Student: The target is an archaeal DNA-binding protein, and the site is mostly strands, with acidic and basic side chains interspersed among hydrophobic ones. How does a nanobody suit so mixed a surface?

Tutor: It has to cover the greasy parts while satisfying the polar groups beside them. All the structures and outcomes here come from prediction, and real binding may differ.

Student: The target sequence is: MDISDITKDSESVSVSAHVVEVGEPRTINTKFGPRDVADAVIEDKTGRINLTLWQEKIDEVKNAKKVEIENAYVREWNNNLSLNFSKNSTLKCVNDGEDEKETTE

The starting nanobody is: QVQLVESGGGLVQVGGSLRLSCVVSGSFFSVNAVGWYRQAPGKRREMVADISSGGSTNYAGSVKGRFTISRDNAKKTSYLQMNNVKPEDTGVYYCRLEIPGGYWGQGTQVTVSS

Predicted complex (target, then binder):
């Protein structure tokens, strides 16, 4: 789906987007112990959206040019939307440098 | 890395006007709300106004009708226009990028004199 179609009521979001920026990671204390989290911005032709990254996903996305996300859920924070991962979500990363040097022929 | 820089503070007479600016680096500005907060000596930091990425505004009751928050996404800048200022408006004014991680500026002093 297009980023511009995502609303606070969207239940299962699948997008293909470019990674624009991954912010500085921070460690927060949760009920289940310390967890690393970072904020990110992704973009397609229709718009940009926040993406929340936990633990190992931070470095995976930080090193990626594009992401393919399936079955993400939406959170609203101060009237801003962010995509988040659940157990049922999948993430596929296309890393920087792939096909960048490739020429036709 | 996100940095917020406030400017435009200073001395202003009661009933006067002042415009504060907050420039935000990086790519998070266009998709996130910006808030303005203030702190007077000996008091807690309080919300003054916020503006969503789409331009929707909220104001603290004490400033509604006197202050106007705006944003320019191309310049990655939020503005706080302060009109008809009162002595109780004296304090350090901070902008904040309203993401879960949160980022604050260093603040700019506003002093209202009679």
């Amino acid at each position: 789906m297009d980023i511009s179609d995502i609303t606070k009521d969207s239940e299962s979001v699948s997008v293909s987007a470019h990674v624009v920026e991954v912010g500085e990671p921070r460690t927060i204390n949760t009920k289940f112990g310390p967890r690393d989290v970072a904020d990110a911005v992704i973009e397609d032709k229709t718009g940009r959206i926040n993406l929340t990254l936990w633990q190992e996903k931070i470095d995976e996305v930080k090193n990626a040019k594009k992401v393919e996300i399936e079955n993400a859920y939406v959170r609203e924070w101060n009237n801003n939307l962010s995509l988040n991962f659940s157990k049922n979500s999948t993430l596929k990363c296309v890393n920087d440098g792939e096909d960048e040097k490739e020429t036709t022929e | 890395q996100v940095q917020l820089v406030e400017s435009g503070g200073g001395l202003v007479q009661v009933g006067g006007s002042l415009r504060l600016s907050c420039v935000v680096s990086g790519s998070f500005f266009s998709v996130n709300a910006v808030g303005w907060y203030r702190q007077a000596p000996g008091k807690r930091r309080e919300m003054v106004a916020d503006i969503s990425s789409g331009g929707s505004t909220n104001y603290a009751g004490s400033v509604k009708g006197r202050f106007t928050i705006s944003r320019d996404n191309a310049k990655k800048t939020s503005y706080l226009q302060m009109n008809n200022v009162k002595p109780e408006d004296t304090g350090v004014y901070y902008c904040r990028l309203e993401i879960p991680g949160g980022y604050w500026g260093q603040g700019t002093q506003v002093t209202v004199s009679s």

Numbering runs sequentially along each chain, without an antibody scheme. What does F28L/S56H/P100L do?

Tutor: Binder F28, in CDR1, lies against target E21, G23, D39, A40 and V41. S56, in CDR2, has no steady partner, and P100, in CDR3, rests on target W77. Predicted affinity increases, so this mutant becomes the template, the best design so far. L28 keeps target D39, A40 and V41, while H56 hydrogen-bonds to target N79. L100 reaches target I28 and W54, and its backbone, now with the NH that proline lacks, bonds to target R26. Any of the three could be responsible.

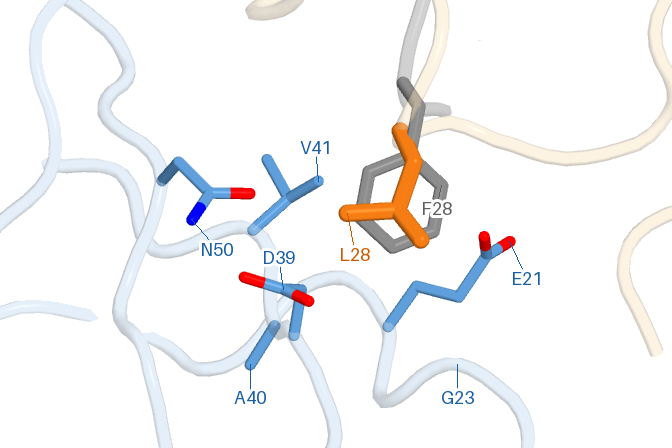
F28L near target E21, D39, A40 and V41, with the old side chain gray, the new one orange and target residues blue. In every panel, a dashed line is a polar contact in that particular model; the description keeps to bonds found in a majority of the models.

Student: What about A33L/L100F/G101D?

Tutor: Binder A33 touches target N78 and bonds through its backbone to N80. L100 sits on target I28 and W54, and G101 grazes target R26 and I28. The predicted loss is large, and no reliable binding pose emerges. All three residues grow, so crowding is plausible.

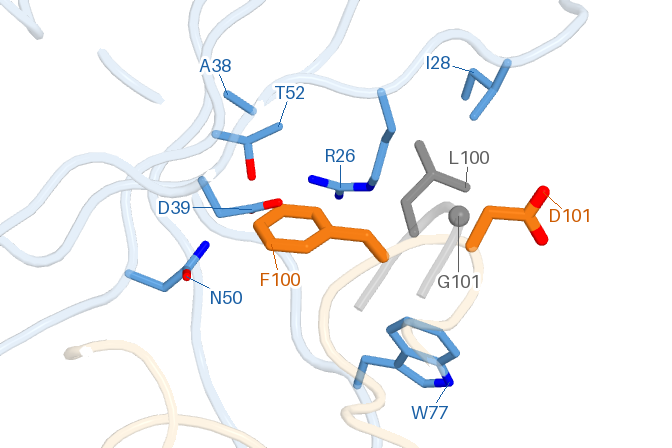
L100F/G101D overlaid on the template's pose, near target R26, I28 and W77.

Student: And G26H/S52Y/E98V?

Tutor: Binder G26 brushes target E21, S52 packs against target N79, and E98 lightly meets target W77 and N78. Predicted affinity decreases sharply. The nanobody's placement is uncertain, so contacts cannot identify a cause.

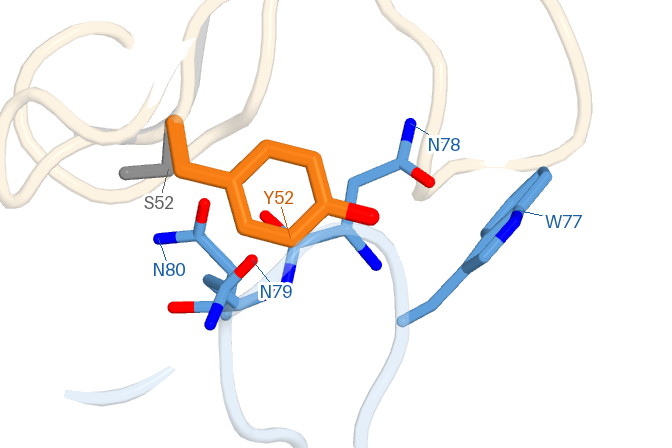
S52Y overlaid on the template's pose, near target N78, N79 and N80.

Student: What does G26H do alone?

Tutor: Replacing that glycine at the edge of target E21 leaves predicted affinity about the same, and the template stays. The histidine lies against target E21 and G23 without evident benefit. This suggests that S52Y, E98V or both drove the previous loss.

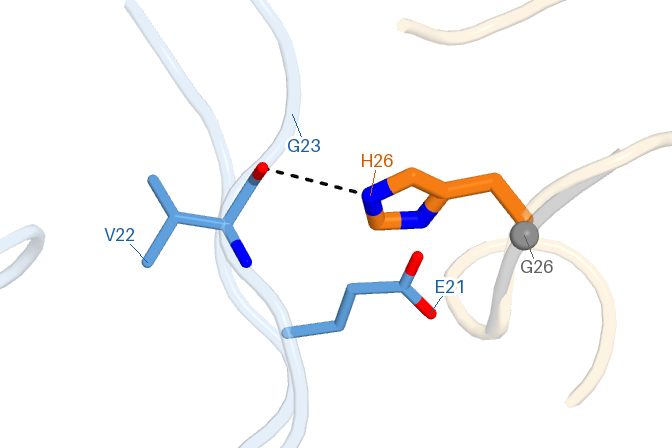
G26H beside target E21, V22 and G23.

Student: How does E98V/I99R/L100K fare?

Tutor: In CDR3, E98 skims target W77 and N78, I99 contacts target R26 and D39, and L100 covers target I28 and W54. There is a large predicted loss, with no trustworthy pose. Two positive charges near target R26 may be repelled, though E98V could also contribute.

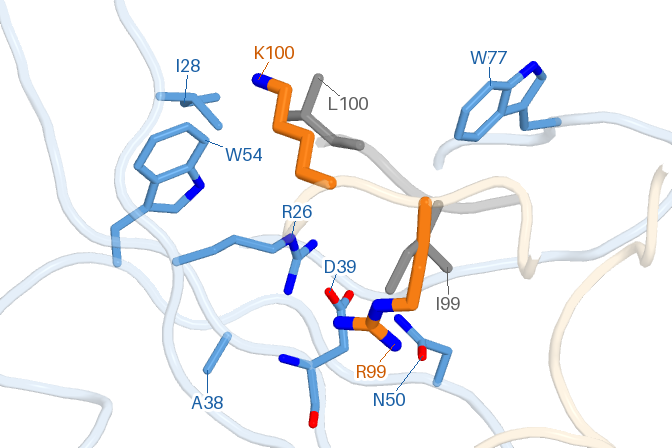
I99R/L100K overlaid on the template's pose, near target R26, D39 and W54.

Student: What happens with N32P?

Tutor: Binder N32, in CDR1, hydrogen-bonds to target N50. Predicted affinity decreases greatly, and the binding mode becomes unclear. Proline removes the side-chain amide and constrains the backbone, and either could unsettle the loop.

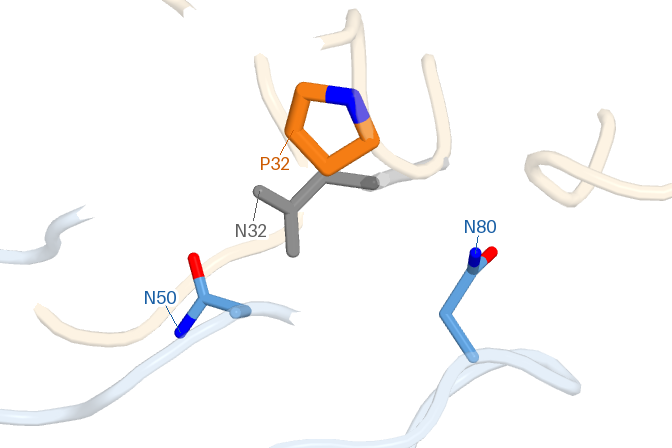
N32P overlaid on the template's pose, near target N50 and N80.

Student: And S30Q/G102E/Y103Q?

Tutor: Binder S30 hydrogen-bonds to target R48, and G102 just reaches target R26. Y103 lies against target E24 and R26, bonding to both. The result is a steep predicted loss without a dependable pose. Losing tyrosine's ring and hydroxyl is one possible cause among three.

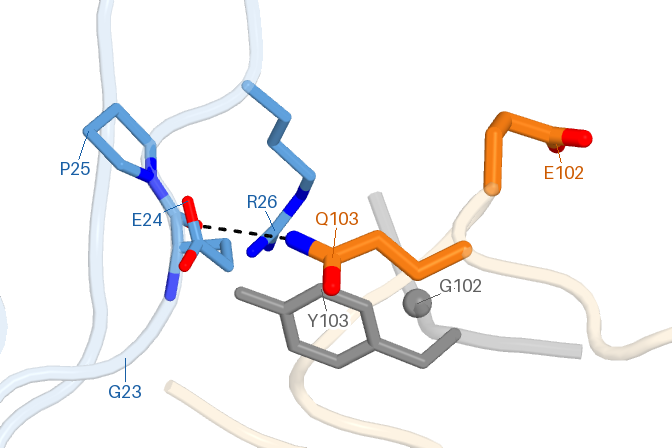
G102E/Y103Q near target G23, E24 and R26.

Student: What of L28I/R96E/E98A?

Tutor: Binder L28 covers target D39, A40 and V41, while R96 and E98 both graze target W77. Predicted affinity decreases markedly, and the pose is unresolved. Isoleucine branches closer to the backbone and R96E reverses a charge, but their effects cannot be separated.

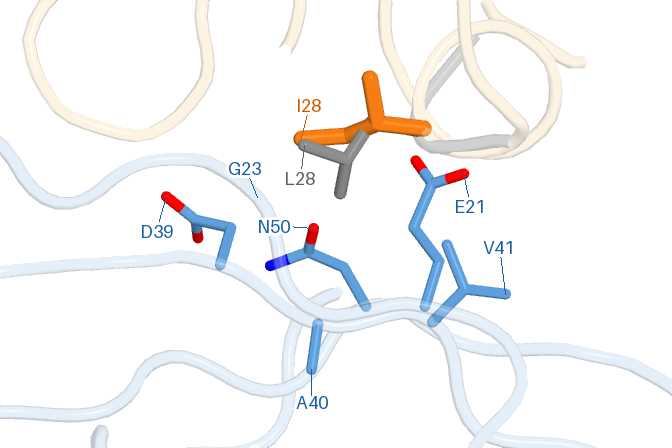
L28I overlaid on the template's pose, near target D39, A40 and V41.

Student: And G26M/R96G/Y103F?

Tutor: Binder G26 and R96 make only glancing contact with target E21 and W77 respectively, whereas Y103 bonds to target R26 and the E24 backbone. A large predicted loss follows, with no convincing pose. Phenylalanine lacks the hydroxyl, or perhaps R96 supports the loop's shape.

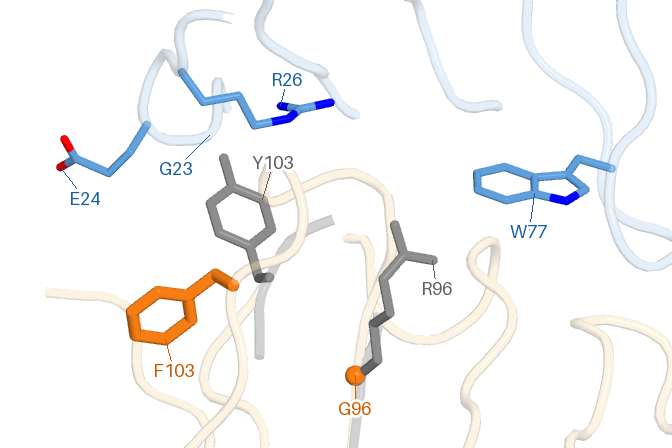
R96G/Y103F overlaid on the template's pose, near target E24, R26 and W77.

Student: What does I99K do?

Tutor: Binder I99 packs against target R26 and D39. Predicted affinity decreases substantially. The lysine forms a salt bridge with target D39 but loses contact with R26. That bridge may not repay the cost of shedding water and bringing a positive charge near the arginine.

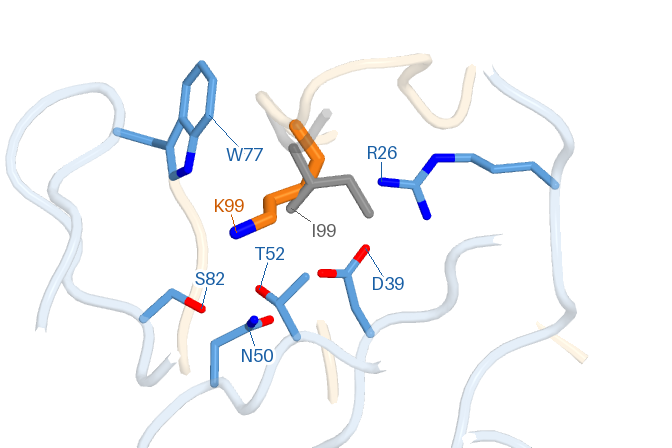
I99K near target R26, D39 and W77.

Student: How about L28W/D50E/I99A?

Tutor: Binder L28 sits on target D39, A40 and V41, D50 in CDR2 brushes target N78, and I99 meets target R26 and D39. The predicted loss is large, and the pose is in doubt. Tryptophan may be too bulky, or alanine may leave a gap.

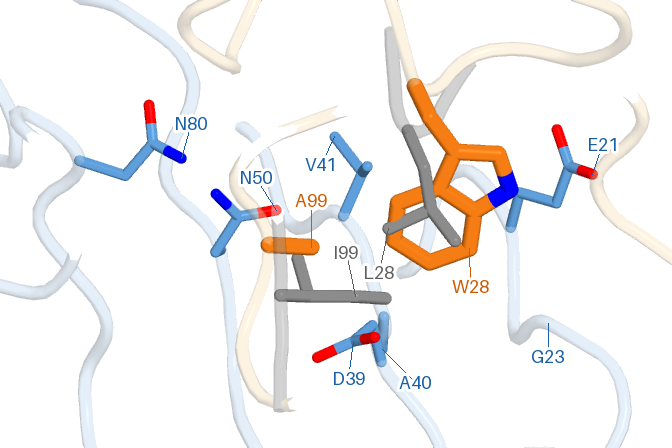
L28W/I99A near target D39, A40 and V41.

Student: And S27D?

Tutor: Binder S27, in CDR1, touches target E21 and bonds to it through the backbone. This is a predicted gain and becomes the template. Aspartate keeps that bond, reaches target V20 and forms a salt bridge with target R48, which probably outweighs the like charge of nearby E21.

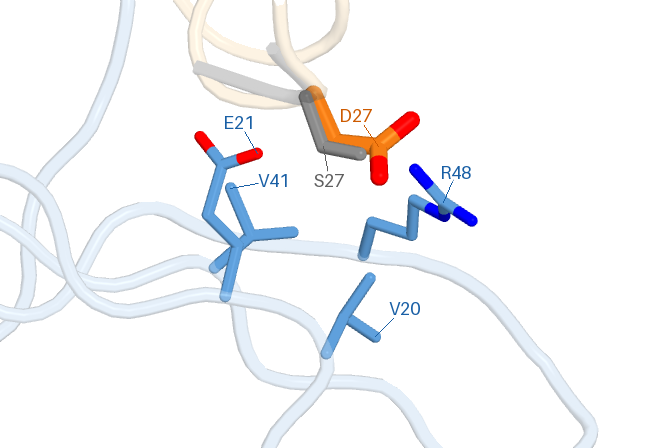
S27D near target V20, E21 and R48.

Student: What comes of D27S/E98G/I99N?

Tutor: Binder D27 pairs with target R48, E98 skims target W77 and N78, and I99 contacts target R26 and D39. Predicted affinity increases, and this mutant is carried forward. The salt bridge is gone and G98 has no steady partner, but N99 rests on target W77 and bonds through its backbone to R26. Binder Y103 also gains target G23 and D39. Since aspartate beat serine before, the benefit probably comes from CDR3 settling differently.

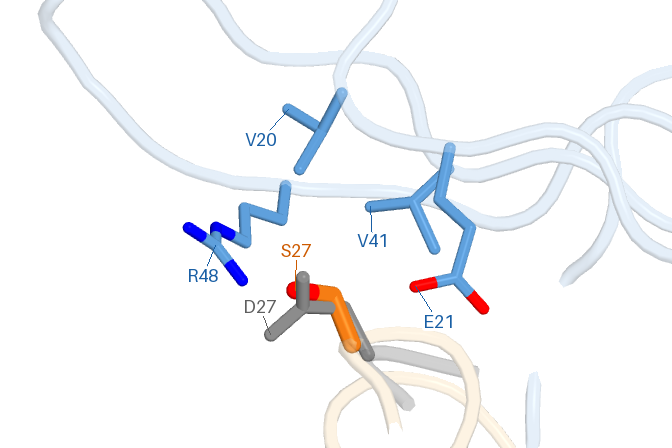
D27S near target V20, E21 and R48.

Student: What does G26H do in this template?

Tutor: Binder G26 still only brushes target E21. Predicted affinity is essentially unchanged, so glycine stays. Histidine leans on target E21 and binder S27 adds a hydrogen bond to it, apparently for little return.

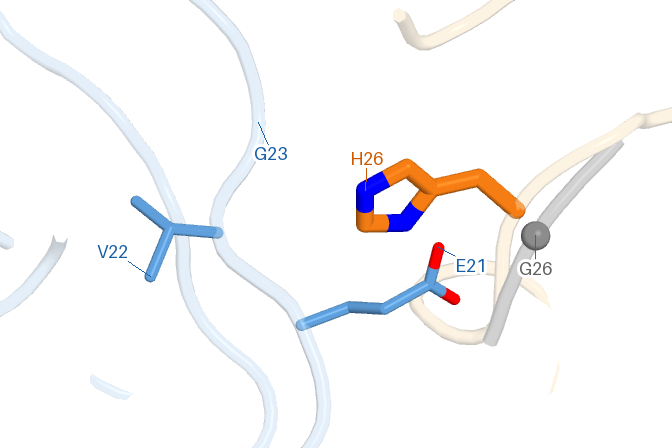
G26H beside target E21, V22 and G23.

Student: And G26H/S30G/N58E?

Tutor: These binder residues lightly touch target E21, R48 and N78 respectively. Predicted affinity holds about level, and the template is kept. H26 meets target E21, while G30 and E58 have no steady partners, suggesting peripheral positions.

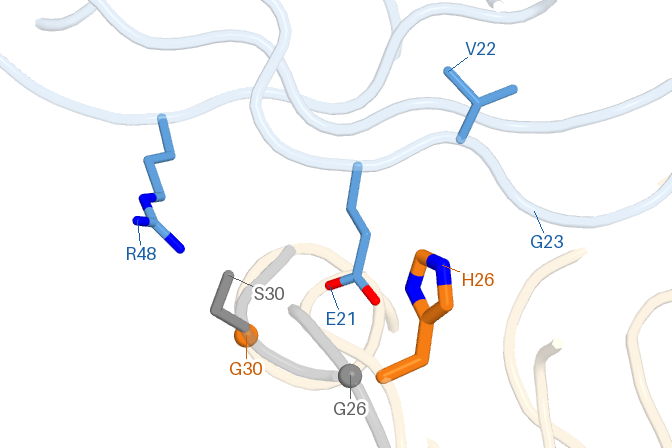
G26H/S30G near target E21, G23 and R48.

Student: What about N99I?

Tutor: Binder N99 contacts target W77 and bonds through its backbone to R26. Predicted affinity decreases. Isoleucine keeps both contacts, but binder L100 loses its packing against target W77. Asparagine may therefore help by positioning its neighbor.

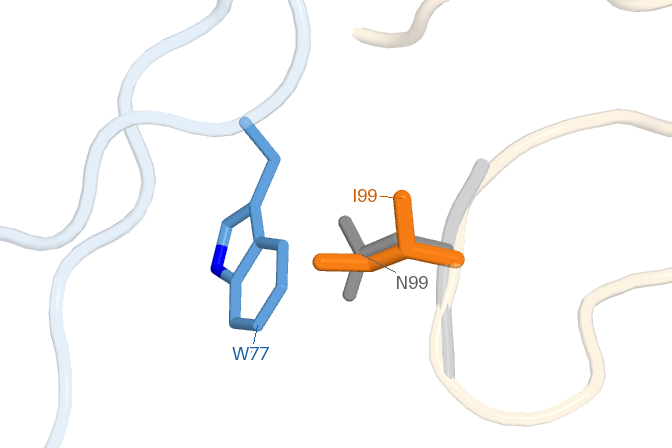
N99I beside target W77.

Student: And S52H?

Tutor: Binder S52 rests against target N79. There is a large predicted loss. Histidine touches target N79 and N80, but binder H56 loses its packing on N79. A ring may crowd this loop, which would also fit the earlier mutant containing S52Y.

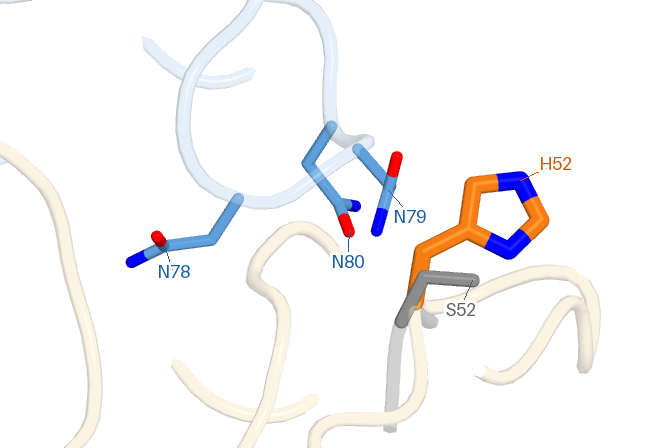
S52H near target N78, N79 and N80.

Student: What does G26Q do?

Tutor: Binder G26 has just its faint contact with target E21. Predicted affinity decreases. Glutamine packs against target E21 while binder S27 stops doing so. It may displace its neighbor in a way histidine does not, though the contacts explain little.

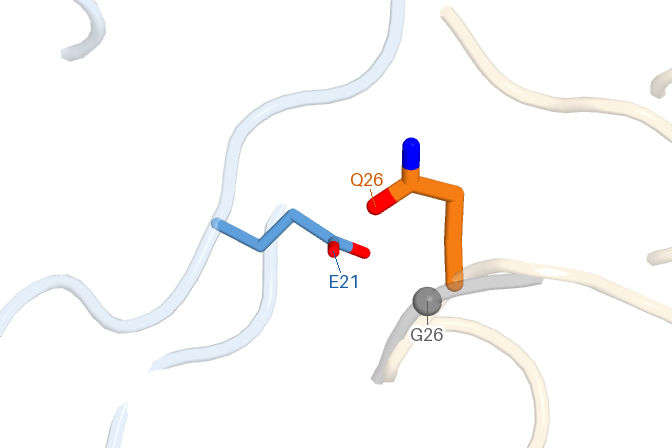
G26Q beside target E21.

Student: Which design is best overall?

Tutor: The one carrying F28L/S56H/E98G/I99N/P100L, with a large predicted gain over the start and a confidently modelled interface. Its sequence is: QVQLVESGGGLVQVGGSLRLSCVVSGSLFSVNAVGWYRQAPGKRREMVADISSGGHTNYAGSVKGRFTISRDNAKKTSYLQMNNVKPEDTGVYYCRLGNLGGYWGQGTQVTVSS

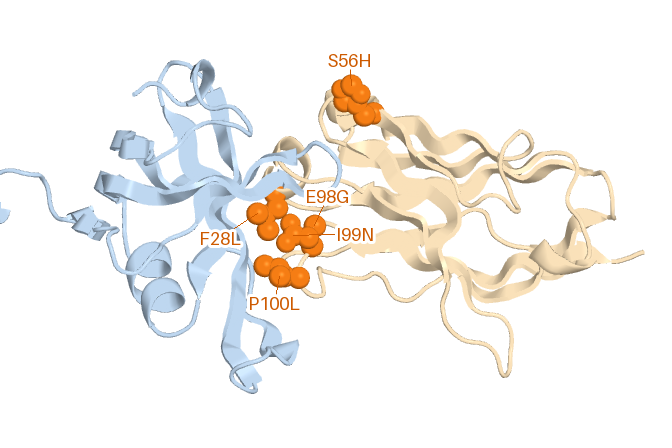
The final complex, with the target pale blue, the binder pale orange and side chains that differ from the start as orange spheres.

Student: So what does this target want from a binder?

Tutor: The predictions favor moderate hydrophobic side chains framed by hydrogen bonds. Binder L28 and V31 cover the patch around target V41, and L100 covers target I28, W54 and W77, though neither leucine is tested alone. Binder Y103 spans target G23, E24, R26 and D39. On the polar side, binder N32 bonds to target N50, while a small S52 and H56 meet target N79. Backbone bonds from binder positions 31 and 33 hold target N80, and those from 99 and 100 hold target R26.

At binder position 99, asparagine beside G98 is favored over isoleucine. Aspartate at 27 gives a predicted gain in an earlier template but is untested with the final CDR3. The predictions disfavor proline at 32, a ring at 52, lysine at 99 and glutamine at 26, even though the last three each add a contact or salt bridge.